# Substitutions in a minibinder against the LRP10 CUB domain

The target was a CUB domain of mouse low-density lipoprotein receptor-related protein 10 (LRP10). The site was a face of β-strands and the loops around it, approached by an 87-residue minibinder through two helices.

Target sequence: CEAPPAVLSEVQGTLQRPLGRDSRSSPANCTWVILGSKDQTVTVRFQKLHLACGSEHLILHSPLQPPISLCEAPSGPLQLPGGNVTITYSYAGARAPMGQGFLLTYSQD

Starting binder sequence: HEKHRIYYTVLQTWKQALETQLTILRQDLNNLKIQYKKAKKKGKKKKAKELKERIQDIKNFIKFIENQLKSATIMIIKAYLYLKKHQ

Co-folded model of the target and the binder:
Amino acid sequence: CEAPPAVLSEVQGTLQRPLGRDSRSSPANCTWVILGSKDQTVTVRFQKLHLACGSEHLILHSPLQPPISLCEAPSGPLQLPGGNVTITYSYAGARAPMGQGFLLTYSQD
Amino acid sequence: HEKHRIYYTVLQTWKQALETQLTILRQDLNNLKIQYKKAKKKGKKKKAKELKERIQDIKNFIKFIENQLKSATIMIIKAYLYLKKHQ
Repeated sequence: CEAPPAVLSEVQGTLQRPLGRDSRSSPANCTWVILGSKDQTVTVRFQKLHLACGSEHLILHSPLQPPISLCEAPSGPLQLPGGNVTITYSYAGARAPMGQGFLLTYSQD
Repeated sequence: HEKHRIYYTVLQTWKQALETQLTILRQDLNNLKIQYKKAKKKGKKKKAKELKERIQDIKNFIKFIENQLKSATIMIIKAYLYLKKHQ
């Protein structure tokens, strides 16, 4: 996990939980910024999303709507219009519970 | 110097995301504290002990995020001063 955040400028891509089971002792906060224009919408689809609520958080932030906090799969793709999209994965550390992880794809239209 | 303006925008977005995360975590902490008080009042010793441990974990995590927010703020200031100097 990087500071400052990783910048994603490609039209589409895949993200997954950046931590393995060996990383449970340390807290983490990993952020990706998907560069987008005001006229484009970022679509996020989850192939897998099972996080331990309370110790893991996946937060999707976009300019035109409230942040979306997830620990289990939504019913369908998420549409995030209006510019840059921030995806944050956080883990509490201290060997807190850790779910099976996430795997998402994003695309811009 | 378009790349520096993009970097500045990315840092501002990052700071906003950290602030949102803190709000969520602080709400979670308050909810856990309420549950802890209820468990103690009802004499549920095992539940209360589990909640106390979770409360400590989330407090530590909030501090970790607060430290990242301090770093993001410093980076934003440095990026702003660089852009002002090189207009």

All structures and outcomes here were computed predictions, and none was measured at the bench.

On the starting binder's first helix, I6, V10 and W14 covered a patch formed by target A3, P5, V7, T31, V33 and L35. Further along, binder A17 met target T86, binder T20 met target P67, and binder Q21 and D28 hydrogen-bonded to target S90 and H57, respectively. From the second helix, F61, F64, I65 and Q68 gathered around target P27 to N29, with F61 also reaching target S90 to A92.

Each mutant was made from the baseline, the best design up to that point, and compared with it.

## W14->Q

W14->Q was predicted to leave binding about the same, so the starting design remained the baseline. The first-helix tryptophan had lain against target A3, P5 and T31, whereas glutamine reached only P5. Elsewhere, binder M75 gained target P4 and binder F61 lost target P27. Despite its broad footprint, the indole ring seemed dispensable in this design.

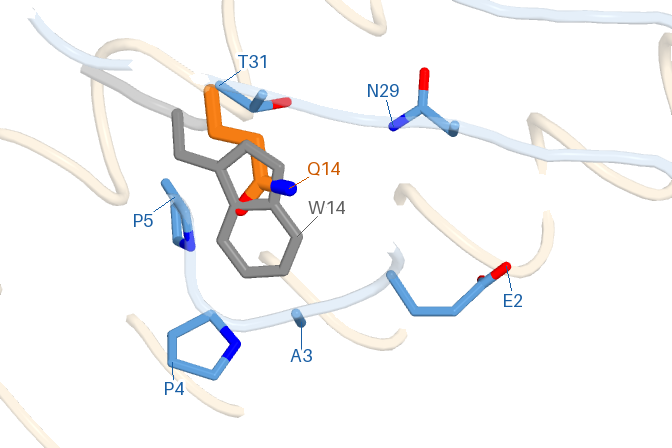
W14->Q near target A3, P4, P5 and T31, with the old side chain in gray, the new one in orange and target residues in blue. Each close-up shows one of several predicted models, with close polar atoms joined by dashes; the discussion ignores those that don't recur across predictions.

## I58->H

I58->H was expected to enhance affinity greatly and became the baseline. Isoleucine at this second-helix position had made no lasting contact with the target, and histidine only grazed target loop residues G54 and A92. Binder D28, F61 and M75 gained contacts with target G54, N29 and P4, respectively, while binder F64 lost target P27. A polar ring may suit this loop edge better than an aliphatic side chain, though such light contacts did not explain the size of the gain.

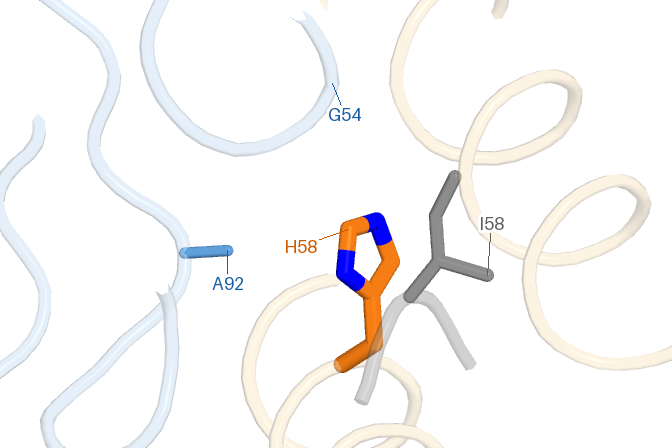
I58->H beside target G54 and A92.

## Q21->F + E53->W

Together, Q21->F + E53->W were predicted to diminish binding sharply, and neither was kept. Binder Q21 had hydrogen-bonded to target N29 and S90. Phenylalanine sat against target H57, I59 and S90 but could form neither bond, and nearby binder I24 lost target H57. On the second helix, tryptophan gave up the contact between binder E53 and target R95. Replacing a paired amide with a bulky ring was a plausible cause, but this mutant alone could not separate the two substitutions.

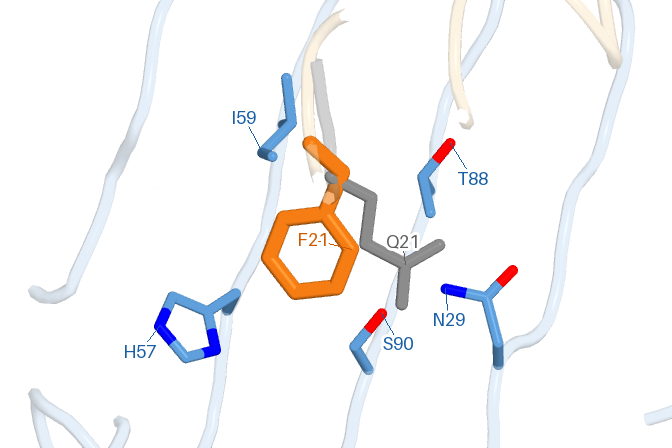
Q21->F among target N29, H57, I59, T88 and S90.

## A17->S

Little change in affinity was expected from A17->S, and the baseline stood. Alanine on the first helix had rested on target T86, while serine brushed target T31, H61, T86 and T88. These polar strand residues apparently accommodated a small hydroxyl group without offering it a useful hydrogen bond.

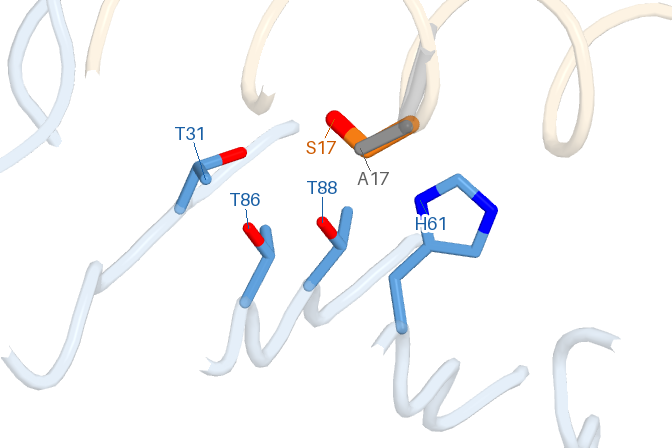
A17->S facing target T31, H61, T86 and T88.

## T9->K + T20->I

The first-helix pair T9->K + T20->I was predicted to boost binding, and both were carried forward. Binder T9 had skimmed target N84, and lysine made no sustained contact. Isoleucine at position 20 kept threonine's contact with target P67 and added H61. Binder V10 also shifted from target V33 to L35, which binder I6 no longer touched, and binder T13 picked up V33. Extra nonpolar surface against the proline and histidine rings could account for the gain, although neither substitution was tested alone.

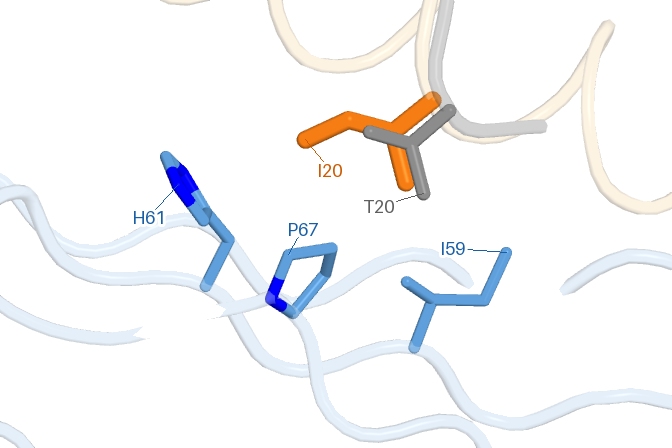
T20->I beside target I59, H61 and P67.

## E53->I + D57->E

With E53->I + D57->E, predicted binding stayed roughly level, and the pair was not retained. Both original second-helix residues had formed salt bridges with target R95, and both bridges disappeared. Isoleucine did not engage the target, while glutamate at 57 kept the contact with target A94 and added G93. The bridges may have been worth little, as is common for charge pairs exposed to water.

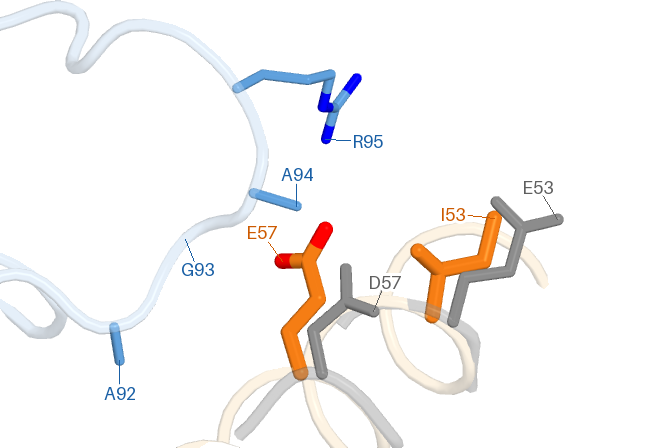
E53->I + D57->E near target A92, G93, A94 and R95.

## Q21->Y

Q21->Y was expected to reduce affinity severely, so glutamine stayed. Tyrosine hydrogen-bonded to target H57 and S90 and still touched I59, but it lost glutamine's bond to target N29. Binder I24 again lost target H57, and contacts shifted near the start of the first helix. This single substitution showed that an aromatic residue at 21 could be costly even when it made hydrogen bonds. Crowding, loss of the N29 bond or both would fit the tyrosine and phenylalanine mutants alike.

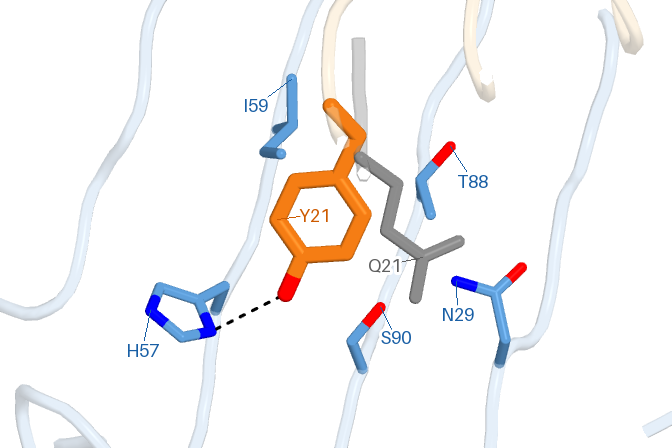
Q21->Y among target N29, H57, I59, T88 and S90.

## I24->F

I24->F made no appreciable difference to expected affinity and was not adopted. The first-helix isoleucine had covered target H57 and I59. Phenylalanine kept both and extended to target P67 and S69. There appeared to be room for a ring here, but wider contact brought no advantage.

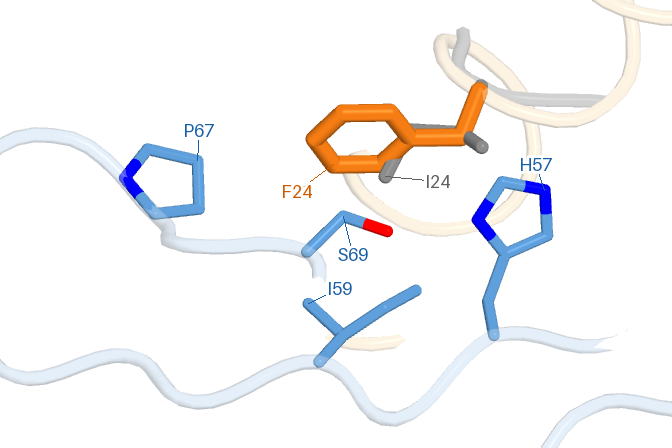
I24->F with target H57, I59, P67 and S69.

## R54->M

Binding was predicted to hold steady with R54->M, leaving the baseline in place. The second-helix arginine had lain against target R95, and methionine had no persistent target partner. Removing a positive charge beside another might seem helpful, but any relief was apparently small or offset by the lost contact.

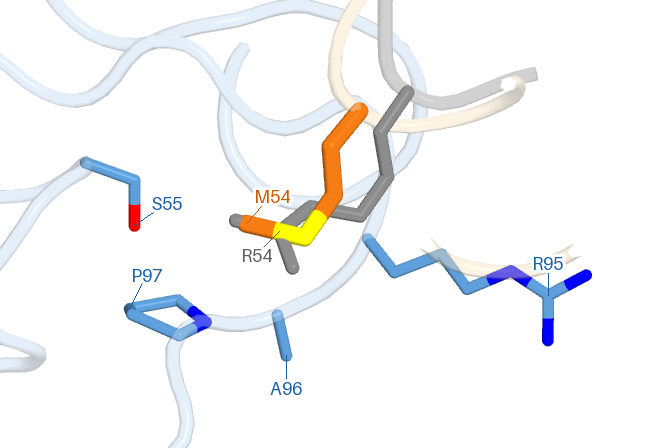
R54->M near target S55, R95, A96 and P97.

## E53->A

E53->A was expected to have little effect on affinity, and glutamate was retained. Alanine still touched target R95 but could not form the salt bridge. With no other substitution present, this was more direct evidence that the bridge from binder position 53 contributed little.

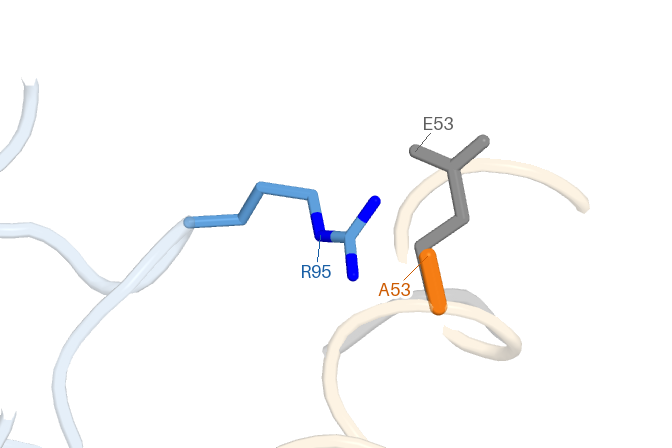
E53->A beside target R95.

## A17->T + H58->V

A17->T + H58->V was predicted to diminish binding greatly and was set aside. Threonine made a hydrogen bond to target T86, where alanine had simply rested, and valine lost histidine's light contacts with target G54 and A92. Binder L11 and T13 also lost target P4 and V33, respectively. Returning position 58 to a branched aliphatic residue may have undone the earlier gain. However, threonine is bulkier than the tolerated serine at 17 and could have shared the blame.

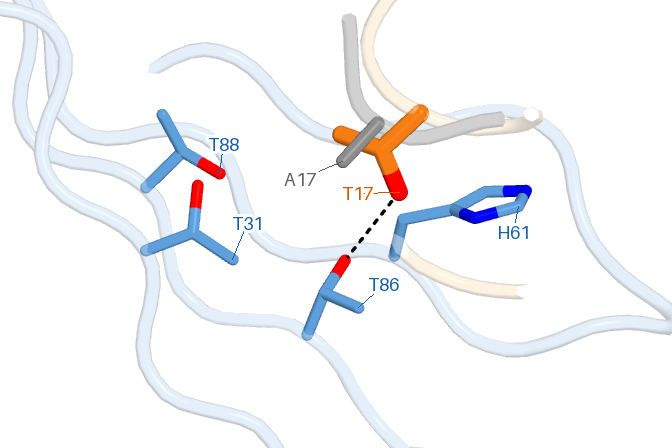
A17->T facing target T31, H61, T86 and T88.

## T13->L

The substitution T13->L was expected to enhance affinity and joined the baseline. Threonine on the first helix had touched target strand residues V33 and T86. Leucine instead leaned on target N84 in a loop, and binder W14 lost target T31. The contacts offered no clear explanation. Leucine favors helices more than threonine does, so a steadier helix was one possibility.

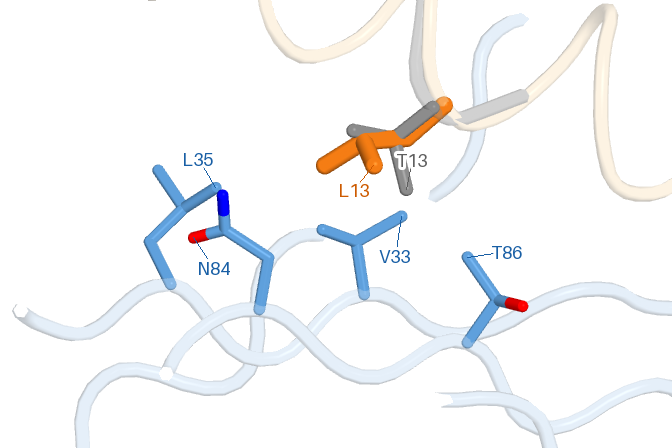
T13->L near target V33, L35, N84 and T86.

## L25->I

Predicted binding was much the same after L25->I, and leucine stayed. This first-helix position went from faint contact with target S90 and A92 to faint contact with H57 and S90, while binder D57 moved from target A94 to G93. The side chain probably sat too far from the target for its branching to matter.

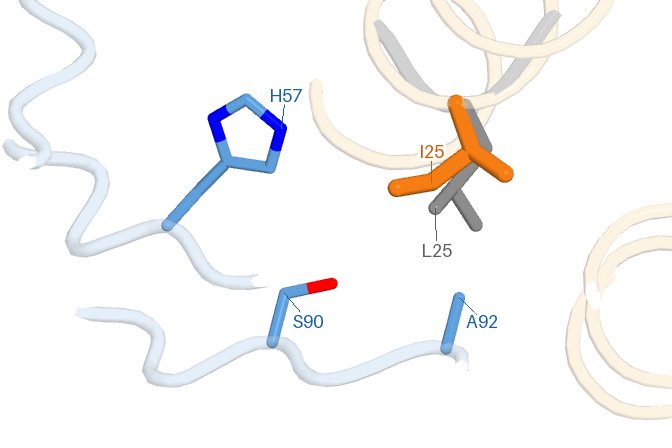
L25->I near target H57, S90 and A92.

## M75->R

M75->R was expected neither to enhance nor to reduce affinity noticeably, and it was not carried forward. Both side chains reached from the second helix to target P4. Arginine's aliphatic stem may have stood in for methionine against the proline ring.

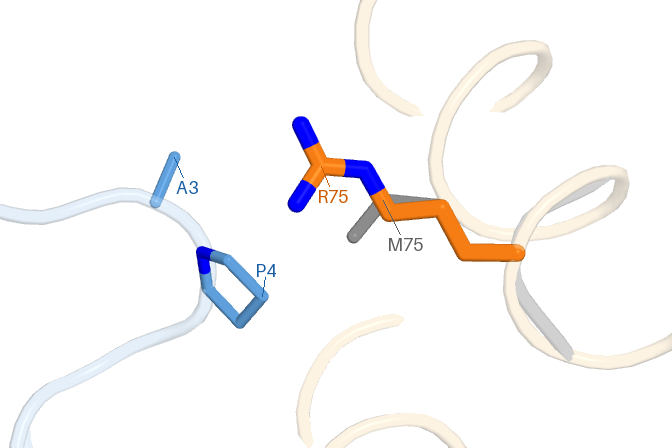
M75->R beside target A3 and P4.

## D28->H + I65->S

The mutant D28->H + I65->S was predicted to diminish binding, and the baseline was kept. Histidine at 28 traded aspartate's hydrogen bond with target H57 for one with the backbone of target G54. On the second helix, serine scarcely reached target N29, which isoleucine had covered. Binder I24 and D57 also lost target H57 and A94, respectively. Weaker engagement of either H57 or N29 could have been responsible, since the substitutions were only tested together.

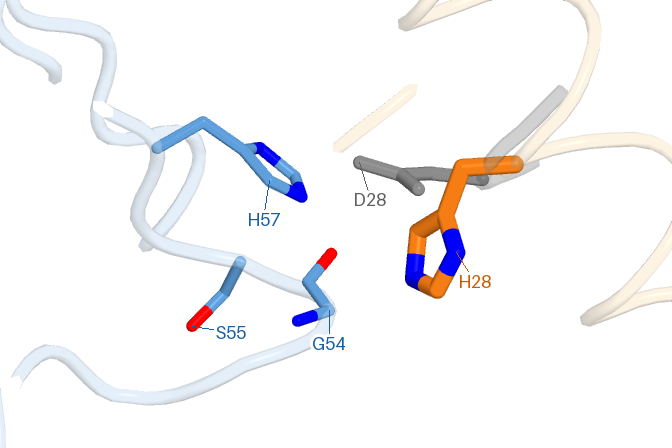
D28->H beside target G54, S55 and H57.

## Q16->N

Q16->N left expected affinity essentially unchanged and was not kept. The first-helix glutamine had rested against target H61, whereas asparagine hydrogen-bonded to it, and binder F61 lost target A28. The new bond may have done little more than replace bonds to water.

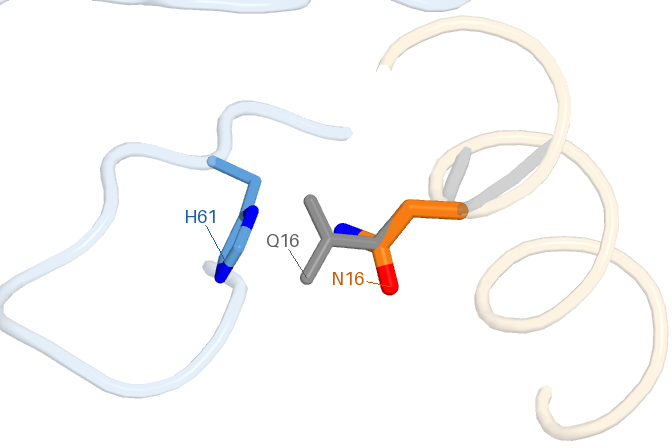
Q16->N beside target H61.

## Q21->N

Q21->N was predicted to preserve binding without improving it, so the baseline kept glutamine. Asparagine held the hydrogen bonds to target N29 and S90 and the contact with target I59, losing only the packing against S90. Set beside the aromatic mutants, this suggested that a compact amide bridging N29 and S90 mattered more than its exact length.

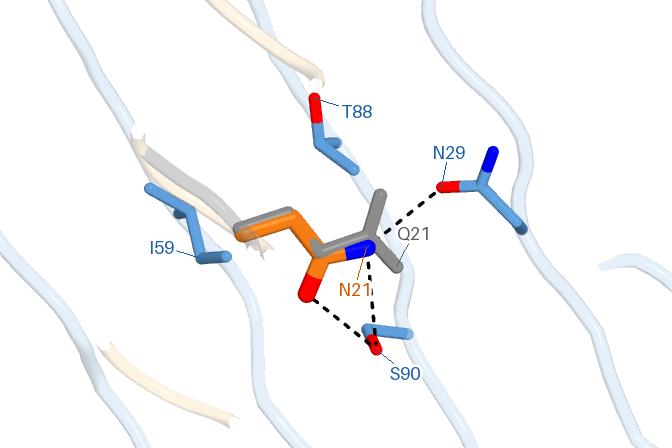
Q21->N among target N29, I59, T88 and S90.

## The final design: T9->K + T13->L + T20->I + I58->H

The best design was the baseline established by T13->L. It carried four substitutions, had a confidently modelled interface and was predicted to bind far better than the start.

Final binder sequence: HEKHRIYYKVLQLWKQALEIQLTILRQDLNNLKIQYKKAKKKGKKKKAKELKERIQDHKNFIKFIENQLKSATIMIIKAYLYLKKHQ

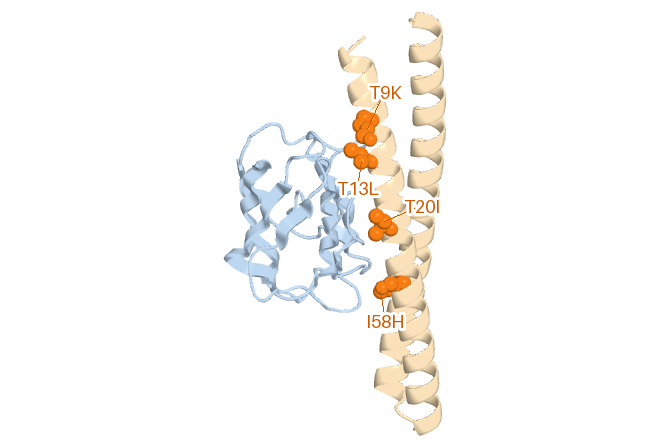
The final complex, with the target in pale blue, the binder in pale orange and the side chains from T9->K + T13->L + T20->I + I58->H as orange spheres.

## What this target wanted from a binder

The predictions most clearly favored histidine at binder position 58, which finally lay against target S55 and A92, and glutamine or asparagine at 21, bridging target N29 and S90. They also favored leucine at 13 beside target N84, and isoleucine at 20 against target H61 and P67, the latter tested only with lysine at 9. Alanine or serine suited position 17, and isoleucine or phenylalanine suited 24.

Binder Y7, V10, L11, W14 and M75 covered the target's proline-rich N-terminal stretch, although 14 and 75 accepted polar replacements. Binder F61 spanned target P27 to N29, Y91 and A92, but was never varied.

The predictions argued against aromatic residues at 21, against threonine at 17 combined with valine at 58, and against replacing binder D28 and I65 together with histidine and serine. They gave little weight to salt bridges with target R95, and did not reliably reward an added contact or hydrogen bond.